# A nanobody against a PASTA domain protein

A tryptophan in a loop was the most distinctive residue of this site on a PASTA domain-containing protein from Amycolatopsis. Its broad ring offered a nanobody a surface to pack against. All structures and outcomes here were computed, and none was tested in the laboratory.

Target sequence: MAKDNVSRKLNYGGSRQPVPKLVGLTAESALAASARAGVPVVAAGPGDDPRPLLAEHGTVVRQHPEAGHPLGLSNWVMVWTEQNGASEQEAPRVEGSE

Starting nanobody: QVQLVESGGGLVQAGGSLRLSCTASGRTSDIKDTAWFRQAPGKERDRVSAISKSGSITWYHDSVKGRFTISRDNAKNTVYLQMNSLKPEDTAVYYCAAISYSPSGSYPFEDYWGQGTQVTVSS

This is the structural model for those sequences.
């Protein structure tokens, strides 16, 4: 395993706590897990720009860094979430103007 | 091919203020997050603060919360660290670091570092 994007970072001081496993959790549970670990968590926005993770963001399907790895330069773990079917799924078609 | 240059360091008395700047040049359009680190003699390089590309997410080490403020001006490719209520323990070389997209445009990112600027806080 020669390619390792986490290994490119320099030895940073500060938090050395391993990133918790967040994949598979709801956003609410991921927020709780990150708080217990003392590891900030953010949601991936457009273009992977960080945005606040909110409890209603659905289920974590991907994270970076991976569980057990140290944090990178930004000192937060990013999660990608999927929200499907159970919430505001598509824009309502308002035909009721008649 | 991103170059980062820190400026604004110097000697200041405890309780004073300094504003550090980190200006990027080169392929700056790919820069995502930017962070400040500091290293005191004989110590590991420690995290100070970070800011996302849009500025919507910031992070601060507990030892600087309420005293330091990170901000950015993307039109000038510059990230600032406003340091107020400085203490002797803030004495360090301050480095900015930027994360950019790899050539593939996703994770992993490339890291870039400045050469540092000295901040000395006297009692």
């Amino acid at each position: 395993m020669a390619k390792d994007n986490v290994s490119r970072k320099l030895n940073y001081g500060g938090s050395r706590q391993p990133v918790p496993k967040l994949v598979g959790l709801t956003a609410e549970s991921a927020l709780a897990a990150s708080a217990r670990a003392g590891v900030p968590v953010v949601a991936a926005g457009p273009g992977d720009d960080p945005r606040p993770l909110l409890a209603e963001h659905g289920t974590v399907v991907r994270q970076h860094p991976e569980a057990g790895h140290p944090l990178g330069l930004s000192n937060w773990v990013m999660v990608w979430t999927e929200q499907n079917g159970a919430s505001e799924q598509e824009a309502p078609r308002v035909e009721g103007s008649e | 091919q991103v170059q980062l240059v820190e400026s604004g360091g110097g000697l200041v008395q405890a309780g004073g203020s300094l504003r550090l700047s980190c200006t990027a040049s080169g392929r700056t359009s790919d820069i995502k997050d930017t962070a400040w680190f500091r290293q005191a003699p004989g110590k590991e390089r420690d995290r100070v603060s970070a800011i996302s590309k849009s500025g919507s997410i910031t992070w601060y080490h507990d030892s600087v919360k309420g005293r330091f403020t990170i901000s950015r001006d993307n039109a000038k490719n510059t990230v600032y660290l406003q340091m107020n209520s400085l203490k002797p323990e803030d004495t360090a070389v301050y480095y900015c670091a930027a994360i950019s997209y790899s050539p593939s445009g996703s994770y992993p990112f490339e890291d870039y570092w400045g050469q540092g600027t000295q901040v000395t806080v006297s009692s």

Residues are numbered sequentially along each chain, not by an antibody scheme. The binder's D33, A50, S52, I57 and W59 surrounded that tryptophan, the target's W76. Nearby, the binder's F37 and W113 packed against the target's Y12 and L73, while its R47 hydrogen-bonded to the backbone around L73.

## The CDR2 and CDR3 contacts

The first variant changed K to R at position 53 and W to Y at position 59, and predicted binding was reduced. The binder's K53 had only grazed the target's D49, whereas W59 had lain against the target's P40, N75 and W76. The variant could not be placed reliably. A smaller ring may have covered this patch less well, but the substitutions were not separated.

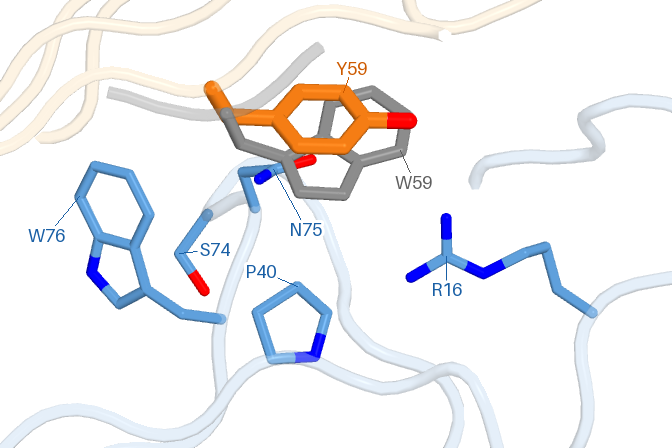
W to Y at position 59 near the target's P40, N75 and W76, with the old side chain gray, the new one orange and target residues blue. In every panel, a dashed line is a polar contact in that particular model; the description keeps to bonds found in a majority of the models.

With I to L at position 99 and Y to R at position 101, computed binding went up, and both were kept. The binder's I99 had packed on the target's L73, while L99 only brushed L73 and S74. Position 101 went from no steady contact to grazing the target's G47, and the binder's F109 gained packing on the target's H64. These light contacts did not clearly explain the gain.

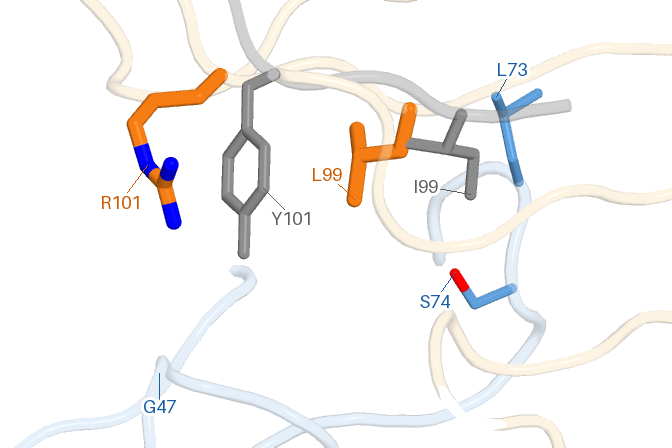
I to L at position 99 and Y to R at position 101, with the target's G47, L73 and S74.

Changing I to F at position 57 and L to E at position 99 was expected to hurt. The binder's I57 had nestled among the target's V42, P50, R51, P52 and W76. Phenylalanine lost R51 and P52 as the pose shifted, and E99 put a charged side chain against the target's greasy L73. Either mismatch could have been responsible.

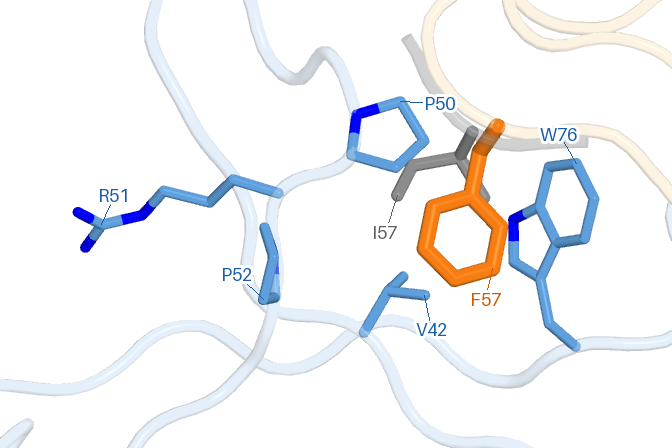
I to F at position 57, with the target's V42, P50, R51, P52 and W76.

## Around the target's P50 and W76

S to H at position 52, on its own, sharply reduced predicted binding. The binder's serine had fitted against the target's P50 and W76, and histidine left no dependable pose. The space was probably too tight for a ring.

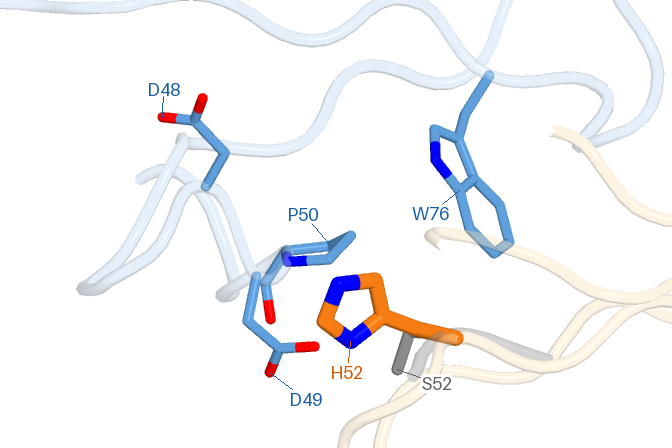
S to H at position 52, overlaid on the earlier pose, with the target's D48, D49, P50 and W76.

After S to A at position 56, the modelled interface improved, and this became the best design so far. The binder's serine had hydrogen-bonded to the target's R51 and P50 backbone, whereas alanine barely reached P50 in a shifted pose. Those bonds were evidently dispensable, perhaps because they scarcely repaid the cost of stripping water from the hydroxyl.

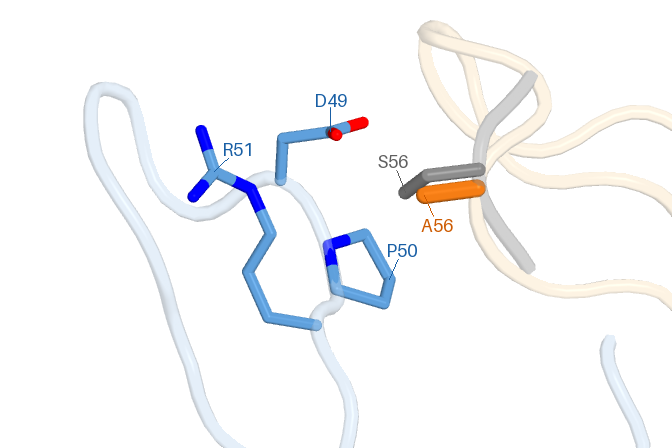
S to A at position 56, with the target's D49, P50 and R51.

Computed binding fell steeply with S to R at position 52 and P to Q at position 108. The binder's R52 kept the target's P50 but lost W76, and position 108 lost its faint contacts. In the shifted pose, the binder's K32 gained a salt bridge to the target's D49, but its R47 lost hydrogen bonds to the target's L71 and N75. Crowding at 52 was again plausible.

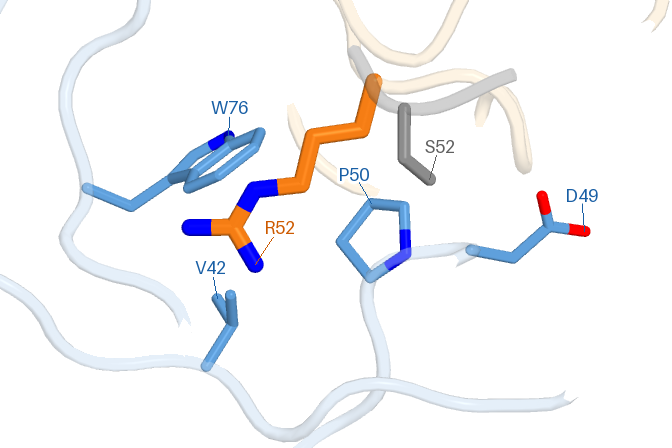
S to R at position 52, with the target's V42, D49, P50 and W76.

Combining I to V at position 57 with E to Y at position 110 was expected to hurt badly. No credible pose emerged. The binder's E110 had made no steady contact, so suspicion fell, without proof, on valine being too short to fill isoleucine's place on the target.

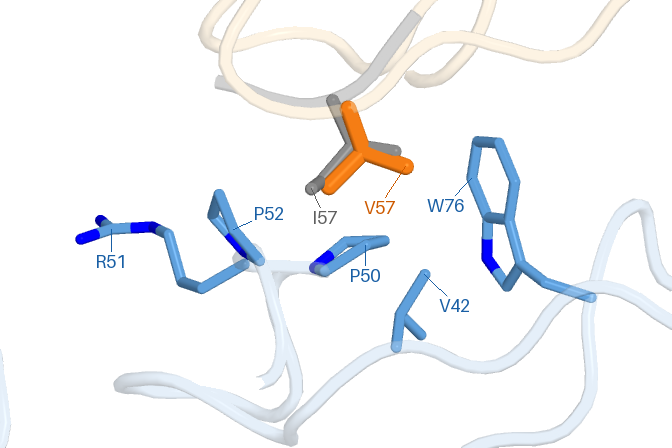
I to V at position 57, with the target's V42, P50, R51, P52 and W76.

## The target's L73, R62 and W76

The next variant carried A to W at position 35, Y to E at position 107 and D to W at position 111, and predicted binding dropped greatly. The binder's A35 and D111 had bordered the target's L73, and Y107 had packed on and hydrogen-bonded to the target's R62. The complex could no longer be modelled with confidence, possibly because the tryptophans crowded L73.

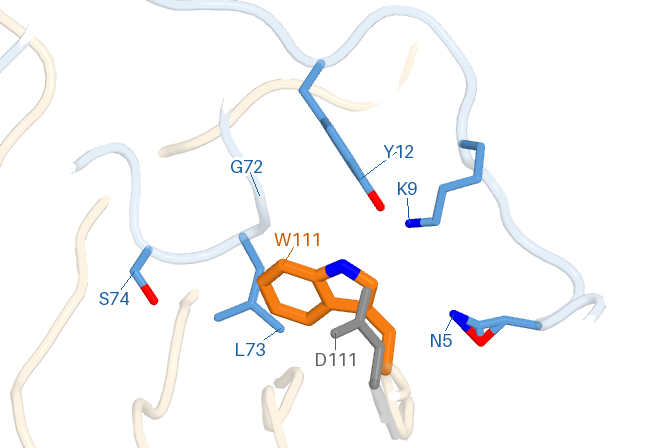
D to W at position 111, overlaid on the earlier pose, with the target's Y12, G72, L73 and S74.

The modelled interface deteriorated markedly with S to N at position 52, T to L at position 58 and Y to R at position 107. The binder's L58 packed more closely on the target's W76, but N52 lost both P50 and W76, and R107 only grazed the target's R62. The binder's D33 also lost its packing as the pose moved, suggesting a disturbed fit around W76.

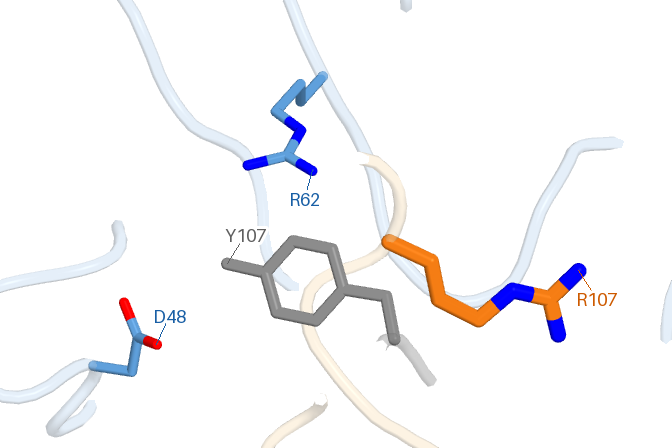
Y to R at position 107, with the target's D48 and R62.

W to H at position 59 with R to Q at position 101 sent computed binding far down and gave no trustworthy pose. The binder's R101 had hardly touched the target, while W59 had covered the target's N75 and W76. As with tyrosine, losing the large ring was the likelier cause.

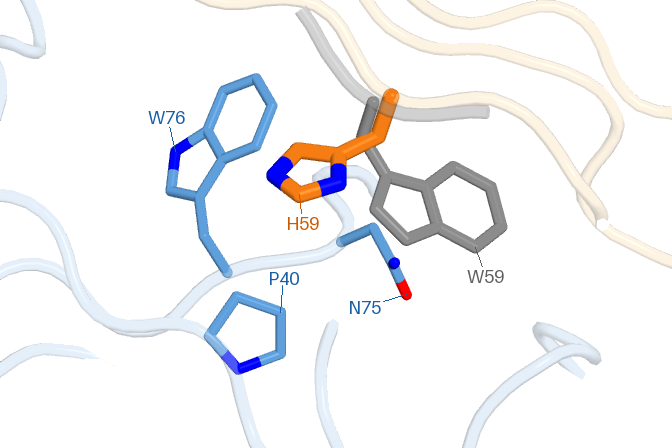
W to H at position 59, with the target's P40, N75 and W76.

## The rim of the interface

G to S at position 105, Y to R at position 107 and Y to Q at position 112 together improved predicted binding, and all were carried forward. None of the new residues touched the target steadily, so position 107 had given up the target's R62. Elsewhere, the binder's S54 gained a hydrogen bond to the target's R51. Any benefit seemed indirect and could not be assigned to one substitution.

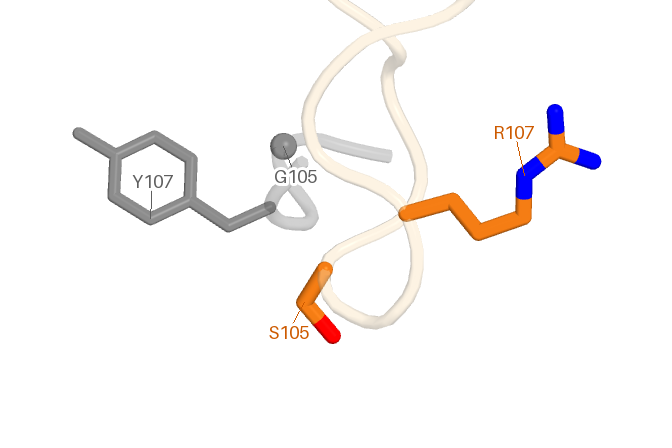
Y to R at position 107 and G to S at position 105, with the old binder overlaid on the new pose and no target residue close enough to draw.

K to R at position 53, now alone, left predicted binding essentially unchanged and was not kept. Both positive side chains barely met the target's D49, though the binder's R45 lost a backbone hydrogen bond to the target's G13. This pointed to position 59 as the likelier problem in the first variant.

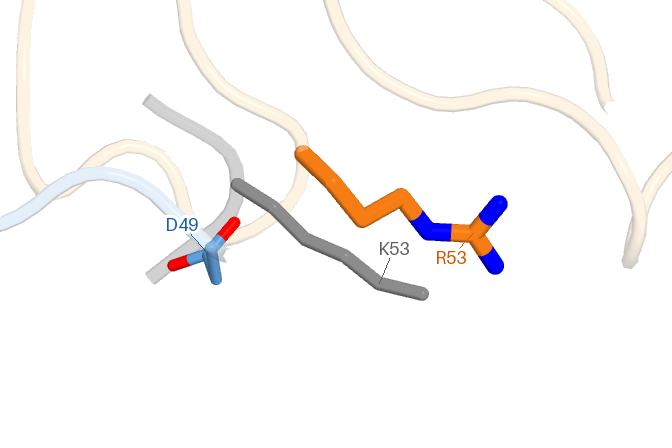
K to R at position 53, with the target's D49.

Computed binding went down heavily with A to P at position 56, T to N at position 58 and D to Y at position 111. Position 56 moved from the target's R51 to P52, and 58 lost its light touch on W76. The binder's Y111 traded a hydrogen bond to the target's Y12 for bonds to L73 and N75. The shifted pose also separated the binder's D33 from the target's S74, and its F37 from L73, so new bonds came at the expense of established contacts.

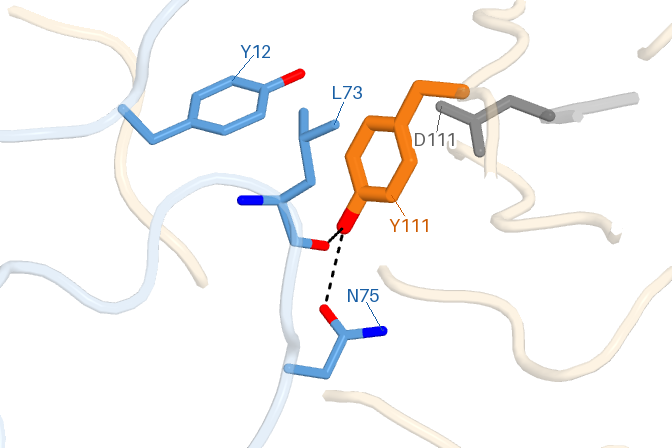
D to Y at position 111, with the target's Y12, L73 and N75.

K to R at positions 32 and 53, with S to G at position 104, made no real difference to computed binding, and the best design so far stood. The binder's position 32 brushed the target's G47 instead of D48, and 104 stayed out of contact. Its R53 gained a backbone hydrogen bond to the target's D49, while its S54 lost the bond to R51, perhaps an even trade.

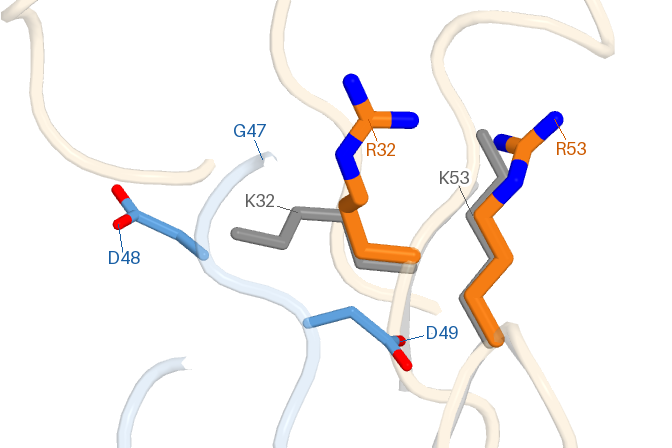
K to R at positions 53 and 32, with the target's G47, D48 and D49.

## Beside the target's W76 and L73

S to K at position 52 greatly reduced predicted binding. Serine's packing on the target's P50 and W76 gave way to an uncertain pose. Every replacement tried here was larger and fared poorly, consistent with a cramped space.

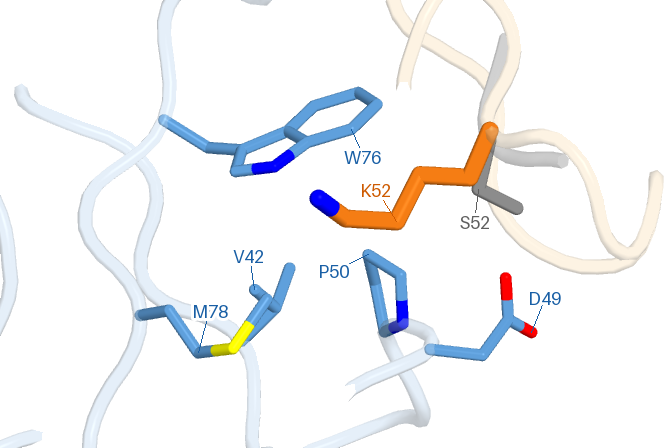
S to K at position 52, overlaid on the earlier pose, with the target's V42, D49, P50, W76 and M78.

With L to F at position 99, the modelled interface deteriorated severely. The binder's leucine had just grazed the target's L73, whereas phenylalanine packed on L73 and S74. The contacts did not explain the loss, although the rigid ring may have been awkward to accommodate.

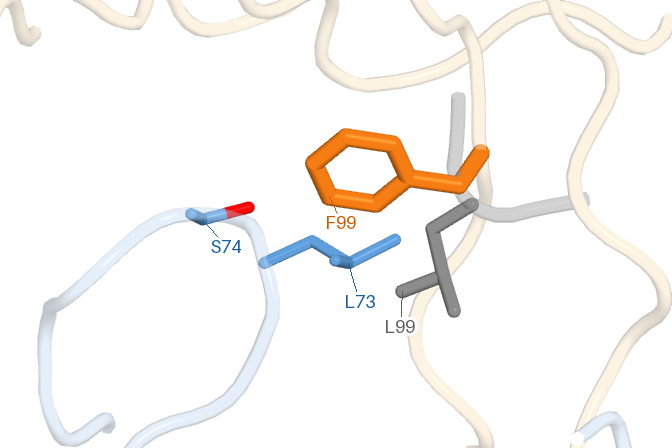
L to F at position 99, with the target's L73 and S74.

## What the target favored

The best design overall carried A56, L99, R101, S105, R107 and Q112, and its predicted binding was far better than at the start.

Final nanobody: QVQLVESGGGLVQAGGSLRLSCTASGRTSDIKDTAWFRQAPGKERDRVSAISKSGAITWYHDSVKGRFTISRDNAKNTVYLQMNSLKPEDTAVYYCAALSRSPSSSRPFEDQWGQGTQVTVSS

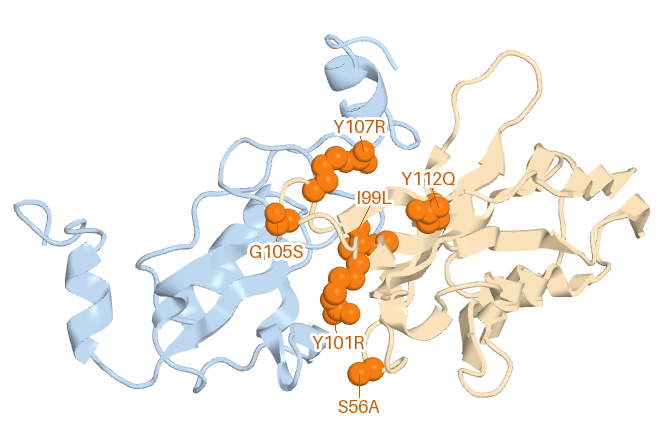
The final complex, with the target pale blue, the binder pale orange and side chains that differ from the start as orange spheres.

The predictions favored preserving the fit around the target's W76: a small serine at binder position 52, isoleucine at 57 and tryptophan at 59, with alanine preferred to serine at 56. Around the target's Y12 and L73, the best design retained aromatic F37 and W113, hydrogen-bonding R47 and D111, and a leucine at 99. Its D33 and S54 supplied hydrogen bonds to the target's S74 and D49, although, like F37, R47 and W113, they were never varied.

Lysine and arginine served about equally at 53, and parts of CDR3 with little target contact tolerated polar residues. The predictions argued against larger side chains at 52 and phenylalanine at 99 and, less certainly, against resizing 57, shrinking 59 or placing aromatic bulk at 111.